Mutating an Antibody Against a HicA Toxin

A histidine, the first of an adjacent pair on a beta strand, sits in the middle of the site we are studying. The target is a bacterial addiction module toxin of the HicA family, and the binder is an antibody Fv. All structures and binding verdicts here come from computed predictions, with nothing measured.

Target: MSERLPSLTPKQVLKALTRKEAGFYIHHVSASGHRYLAHPDDPSIRVVIPFHTRELPRGTLHSILKQAKLSREEFLDLLRG

Starting antibody: VH: QVQLVQSGAEVKKPGSSVKVSCKASGGTLSPYAISWVRQAPGQGLEWMGWITFEVGQTNYAQKFQGRVIITADESSNTAYMELNSLKSEDTAVYYCAKERYNDDDDDDPNSPPPLDIWGQGTMVTVSS VL: DIVLTQTPLSLPVSLGDQASISCRSSQSLLNSGGNNYLHWYLQKPGQSPKLLIYKSSNRYSGVPDRFSGSGSGTDFTLKISRVEAEDLGVYFCSQAGPGNRFTFGAGTKLELK

Numbering runs sequentially along each chain. Initially, heavy-chain CDR-H3 follows the target strand from H27 to S30, light-chain CDR-L3 meets target Y25, and CDR-H2 covers the target helix bearing L14, K15 and T18. Each trial mutates the best design so far, the template, which stays unless a variant beats it.

1. Heavy-chain T52→N, in CDR-H2: good idea or bad idea for binding? Good idea; predicted affinity rises, and this becomes the template. Threonine rests against target I26, which the more polar asparagine only grazes. Heavy-chain V55 takes over that hydrophobic contact, and heavy-chain D107 gains a backbone hydrogen bond to target R46, so the benefit may be indirect.

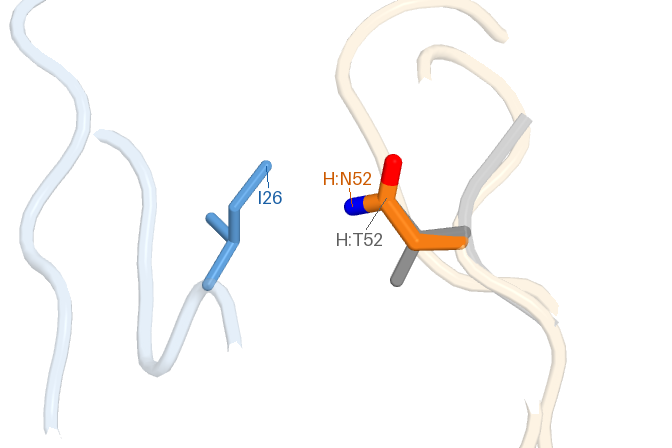
Heavy-chain T52→N beside target I26, with the old side chain gray, the new one orange and target residues blue. Dashes in these pictures mark polar contacts in a single prediction; the text counts only contacts that most of the models share.

2. Are heavy-chain D106→S, N110→I and S111→R, all in CDR-H3, likely to gain or lose predicted affinity? Likely to lose it. I110 and R111 both hydrogen-bond to target H27 through their backbones, but position 106 loses its bond to target H28. Heavy-chain W50 also leaves target Y25, and these losses may outweigh the gains.

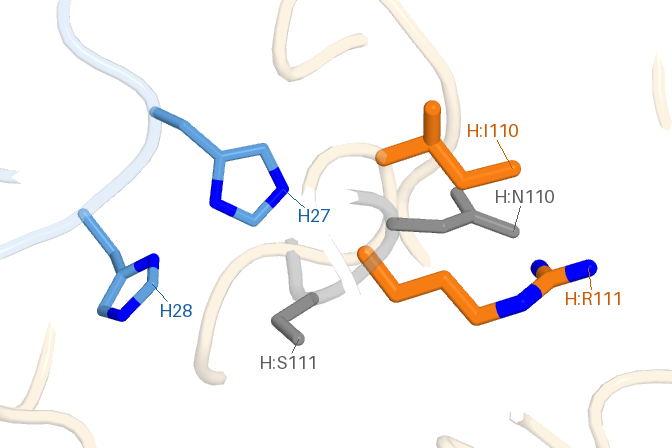
Heavy-chain S111→R and N110→I with target H27 and H28.

3. With heavy-chain D104→V and P109→L and light-chain N100→H, would the antibody hold on more firmly? No, less firmly, the prediction says. Leucine spreads onto target Y36 and A38, but valine cannot make aspartate's hydrogen bonds to target S30, A31 and S32. The light chain also loses its hold on target Y25. Extra nonpolar contact apparently fails to compensate.

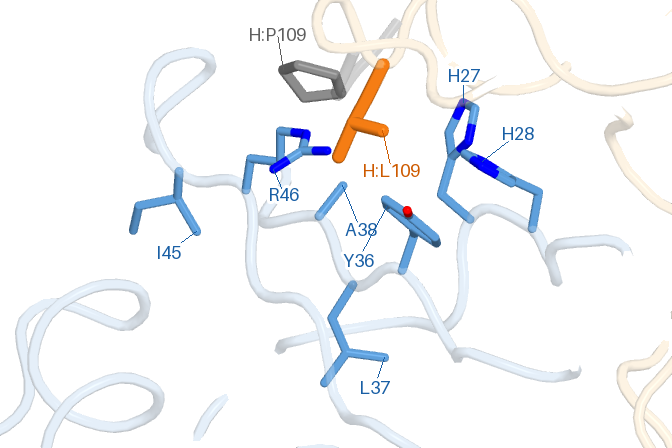
Heavy-chain P109→L with target H27, Y36, A38 and R46.

4. Is it a good idea to pair heavy-chain Q57→F with light-chain G99→R? A very bad one; predicted binding falls sharply. Q57 hydrogen-bonds to the backbone of target T18 and F24, which a phenyl ring cannot do, and arginine adds bulk where glycine's backbone bonds to target Y25. Either could be responsible, as the variant has no reliable modelled placement.

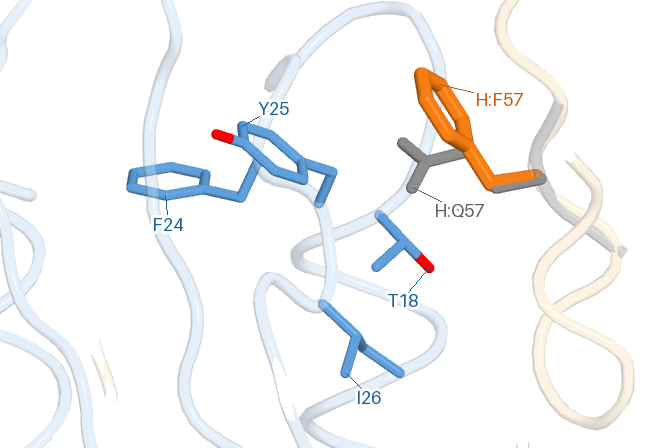
Heavy-chain Q57→F, overlaid on the template's pose, near target T18, F24 and Y25.

5. Should we expect heavy-chain N110→D to gain or lose affinity? Expect a loss. Asparagine merely brushes target H27, while aspartate forms a salt bridge with target R46. However, heavy-chain V55, Y101 and N102 lose their packing against target I26, A31 and H28, respectively. The charge pair seems to come at a cost elsewhere.

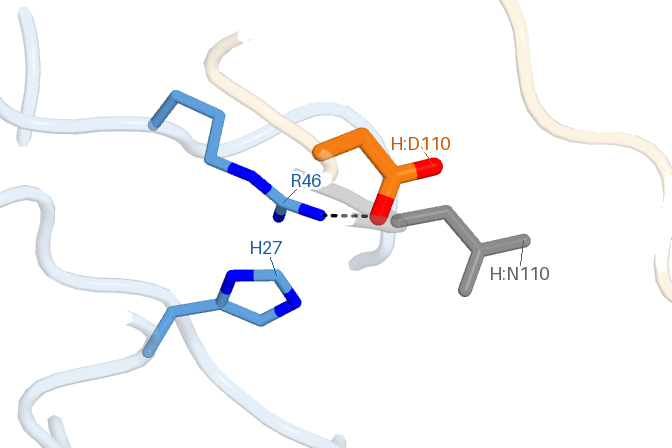
Heavy-chain N110→D with target H27 and R46.

6. Would heavy-chain E54→Y, P112→S and P113→A give a firmer grip? No, a far weaker one is predicted, with no trustworthy binding arrangement. Tyrosine lacks the charge for E54's salt bridge to target R35. Replacing the prolines beside target H27 and H28 may also loosen CDR-H3, since proline rings restrict the backbone.

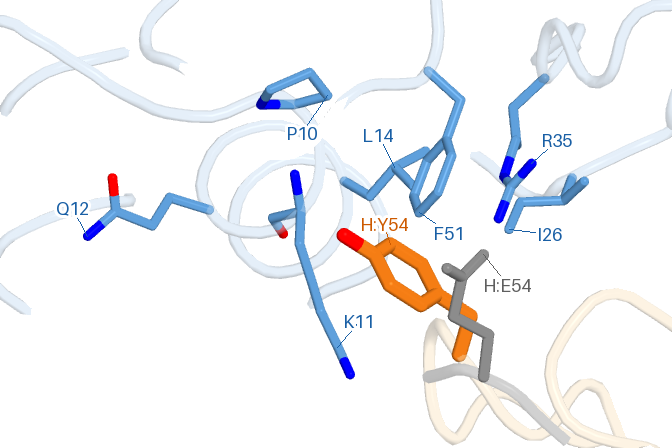
Heavy-chain E54→Y, overlaid on the template's pose, near target L14, R35 and F51.

7. What about heavy-chain Q57→K, P112→S and P113→G: good for binding or bad? Very bad, by prediction, and the model cannot settle on a complex. Lysine may be a poor substitute for glutamine's amide against the backbone of target T18 and F24. But the prolines are gone too, and we cannot separate the effects.

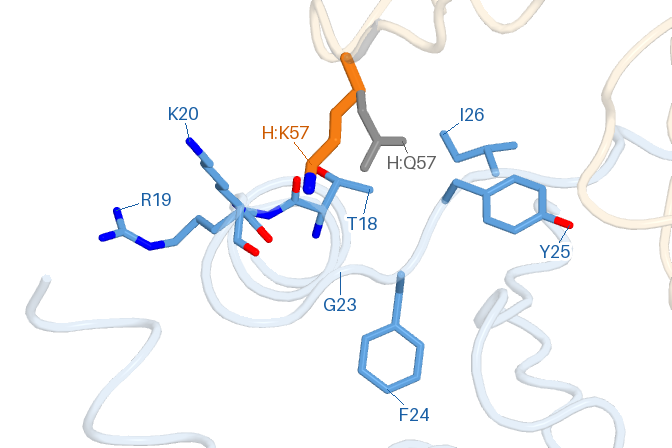
Heavy-chain Q57→K, overlaid on the template's pose, near target T18, R19 and F24.

8. With heavy-chain N110→E, is predicted affinity likely to rise or fall? It is predicted to fall. Glutamate, like aspartate, pairs with target R46, but heavy-chain D104 loses its hydrogen bonds to target S30, A31 and S32. Either acid, introduced alone, appears to disturb other parts of CDR-H3.

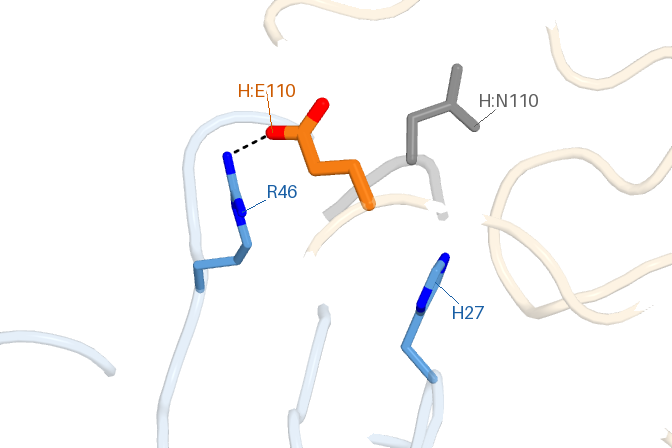
Heavy-chain N110→E with target H27 and R46.

9. Had we made heavy-chain N52→Q, N102→L and D107→E, would the hold be tighter? No, it is predicted to be looser. Glutamine reaches target I26, and leucine keeps the backbone bonds to target V29 and A31. Glutamate, though, loses aspartate's contact with target Y36 and salt bridge to R46, suggesting that length matters here as well as charge.

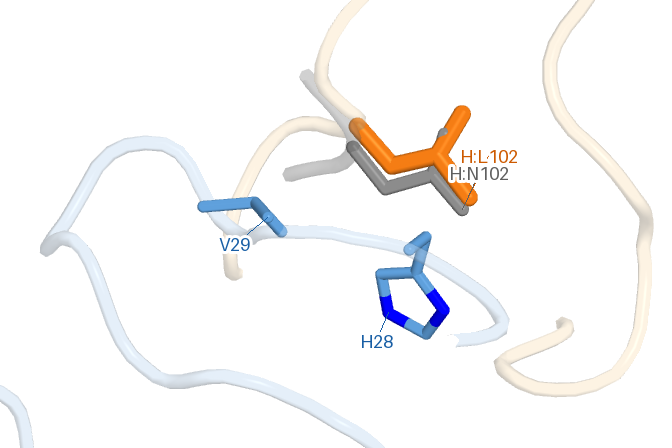
Heavy-chain N102→L with target H28 and V29.

10. Heavy-chain E99→M, N110→D and P114→F together: good idea or bad? Good; computed affinity rises, and all three enter the template. D110 pairs with target R46, heavy-chain Y101 gains target I26, and heavy-chain E54 gains target L14. Neither M99 nor F114 makes lasting contact with the target. Since N110→D alone does worse, one or both presumably help the loop accommodate it.

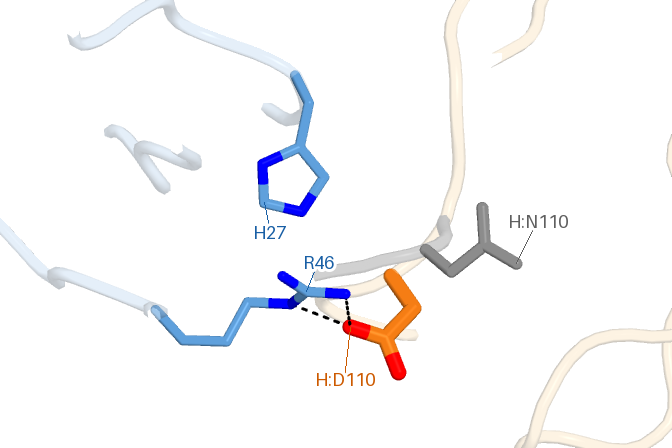
Heavy-chain N110→D with target H27 and R46.

11. Are heavy-chain P31→V, Y101→E and P109→E likely to gain or lose modelled affinity? Likely to lose a great deal. Tyrosine's broad ring lies along target I26 through V29, whereas glutamate keeps only H28 and V29. In CDR-H1, valine scarcely reaches target R35, where proline sat snugly. E109 gains target R46 but drops a backbone bond to H27. Reduced coverage of the strand is one plausible cause.

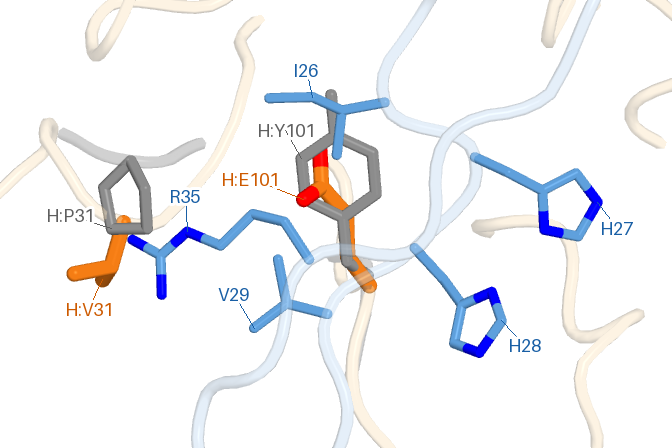
Heavy-chain Y101→E and P31→V with target I26, H27, H28, V29 and R35.

12. Would heavy-chain D108→Q, P109→W and S111→N make the antibody cling more firmly? No, less firmly in the model. Tryptophan covers a wide patch, including target Y36, L37, A38 and R46, while positions 108 and 111 remain peripheral. Heavy-chain D110 loses its salt bridge to target R46, perhaps crowded out by the large ring.

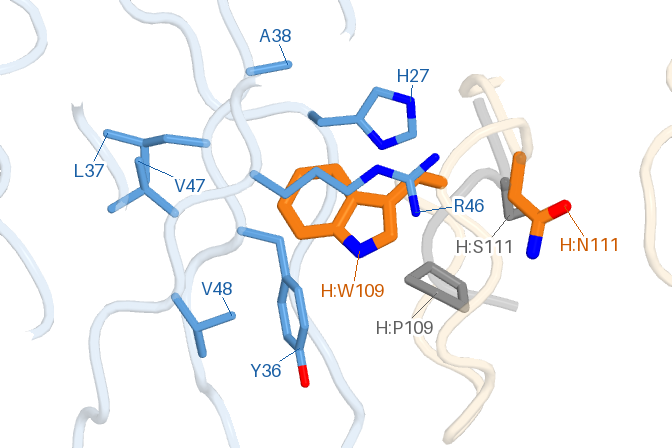
Heavy-chain P109→W and S111→N, with the template overlaid on the new pose, near target H27, Y36 and R46.

13. Do heavy-chain P31→R and P109→S make a good move or a bad one? A bad one; predicted binding drops. Serine preserves proline's contacts with target H27 and Y36, but arginine puts a positive charge close to target R35. Repulsion is the natural suspect, though neither mutation is tested alone.

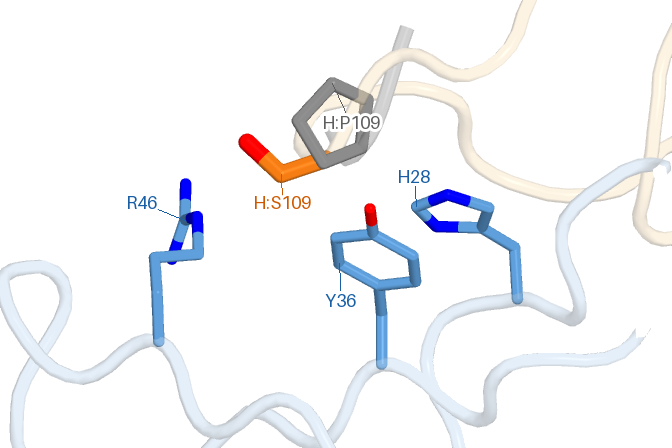
Heavy-chain P109→S with target H28, Y36 and R46.

14. Is heavy-chain D105→N likely to gain or lose computed affinity? Likely neither, so the template stays. Neither residue engages the target consistently, which suggests this charge is dispensable. New hydrogen bonds from heavy-chain Y101 and N102 to target H28 and V29 bring no clear benefit.

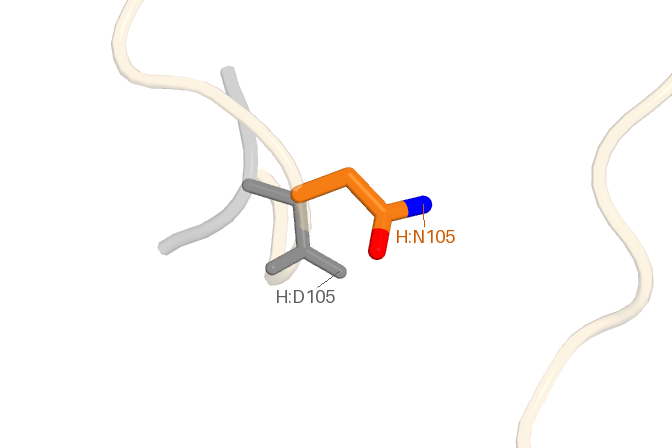
Heavy-chain D105→N, with no target residue close enough to draw.

15. With heavy-chain N102→D and D108→L and light-chain N100→P, would the hold be firmer? No, the predicted hold is much weaker. Proline still touches target Y25 but cannot supply asparagine's hydrogen bond to the target I26 backbone. D102 remains marginal, and L108 drifts from target H28. Heavy-chain W50 and D110 also lose target Y25 and R46, respectively, so the damage appears widespread.

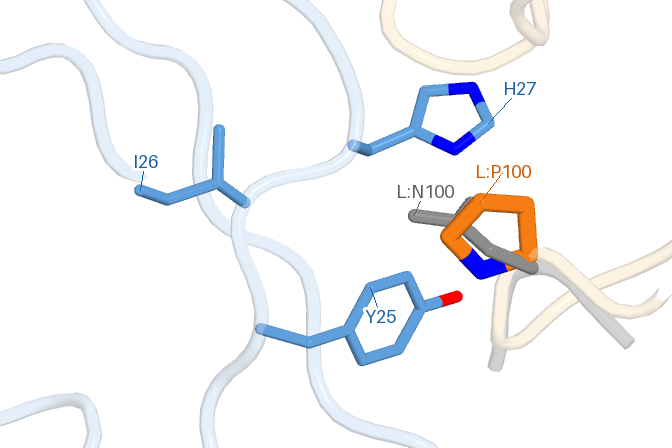
Light-chain N100→P with target Y25, I26 and H27.

16. Heavy-chain L29→S with light-chain Y37→D: good idea or bad? Good; predicted affinity rises, and both join the template. These CDR-H1 and CDR-L1 positions make no stable target contact before or after. Heavy-chain Y32 regains target V29, and heavy-chain Y101 and N102 bond to the strand, although those bonds bring no gain in trial 14. The contacts do not fully explain this result.

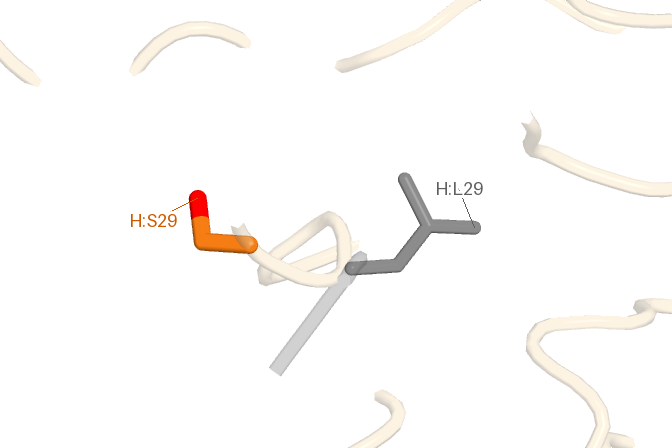
Heavy-chain L29→S, with the template overlaid on the new pose and no target residue close enough to draw.

17. Should heavy-chain Y32→E and P113→F be expected to gain or lose affinity? To lose it heavily. Glutamate still meets target V29, though a charge suits that hydrophobic neighbor poorly. Phenylalanine presses against target H27 and H28, where proline only skimmed H27. Meanwhile, heavy-chain Y101 loses target I26 and its bond to H28, possibly displaced by the added bulk.

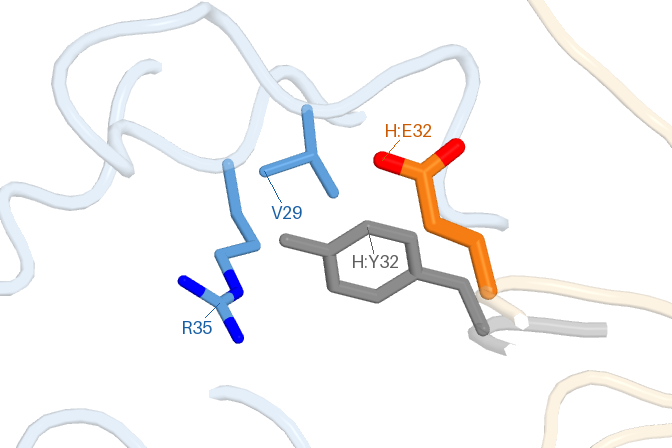
Heavy-chain Y32→E with target V29 and R35.

18. Would heavy-chain M99→P hold the target more firmly? No, about as firmly as before, by prediction, so methionine stays. Neither side chain has a persistent target contact, and this position at the base of CDR-H3 seems to tolerate both.

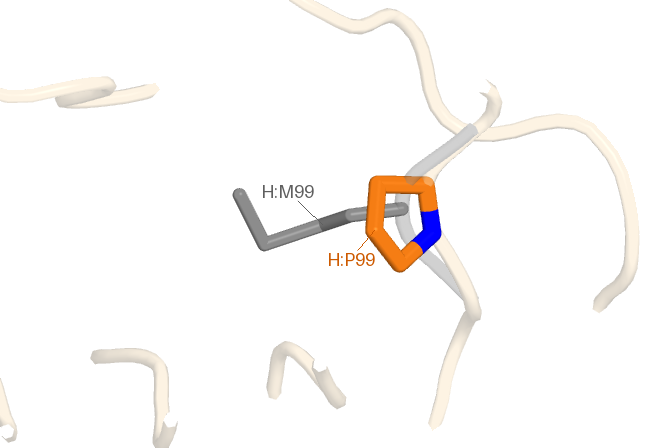
Heavy-chain M99→P, with no target residue close enough to draw.

The best design is the template from trial 16, predicted with a confident interface to bind far better than the start. It carries heavy-chain L29→S, T52→N, E99→M, N110→D and P114→F, plus light-chain Y37→D.

Final antibody: VH: QVQLVQSGAEVKKPGSSVKVSCKASGGTSSPYAISWVRQAPGQGLEWMGWINFEVGQTNYAQKFQGRVIITADESSNTAYMELNSLKSEDTAVYYCAKMRYNDDDDDDPDSPPFLDIWGQGTMVTVSS VL: DIVLTQTPLSLPVSLGDQASISCRSSQSLLNSGGNNDLHWYLQKPGQSPKLLIYKSSNRYSGVPDRFSGSGSGTDFTLKISRVEAEDLGVYFCSQAGPGNRFTFGAGTKLELK

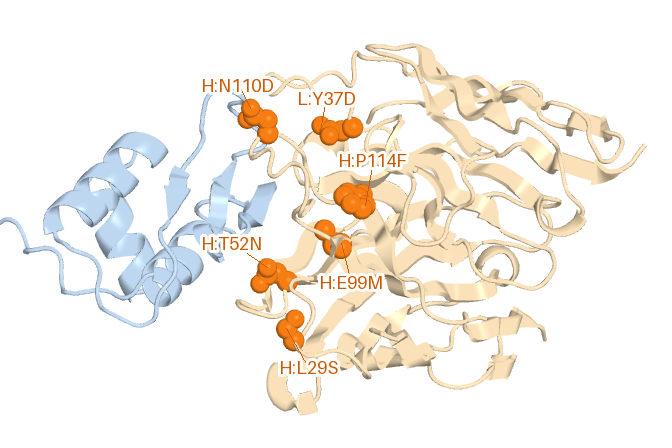
The final complex, with the target pale blue, the antibody pale orange and the mutated side chains as orange spheres.

So what does this target want? The predictions favor aromatic cover along its strand: heavy-chain W50 on target Y25, Y101 across target I26 to V29, and Y32 on target V29. They favor a compact hydrophobic residue, heavy-chain V55, against the helix, and amides that bond to the target backbone at heavy-chain Q57 and N102 and light-chain N100. Target R35 and R46 suit acids, heavy-chain E54 and D110, although D110 succeeds only alongside other CDR-H3 mutations.

They disfavor positive charge near target R35, bulky residues at heavy-chain 109, acids in place of the contacting tyrosines, and the loss of heavy-chain Q57 or P113. These warnings come from combined mutations, so individual blame is uncertain. Above all, the predictions favor adding contacts only when the rest of the interface can accommodate them.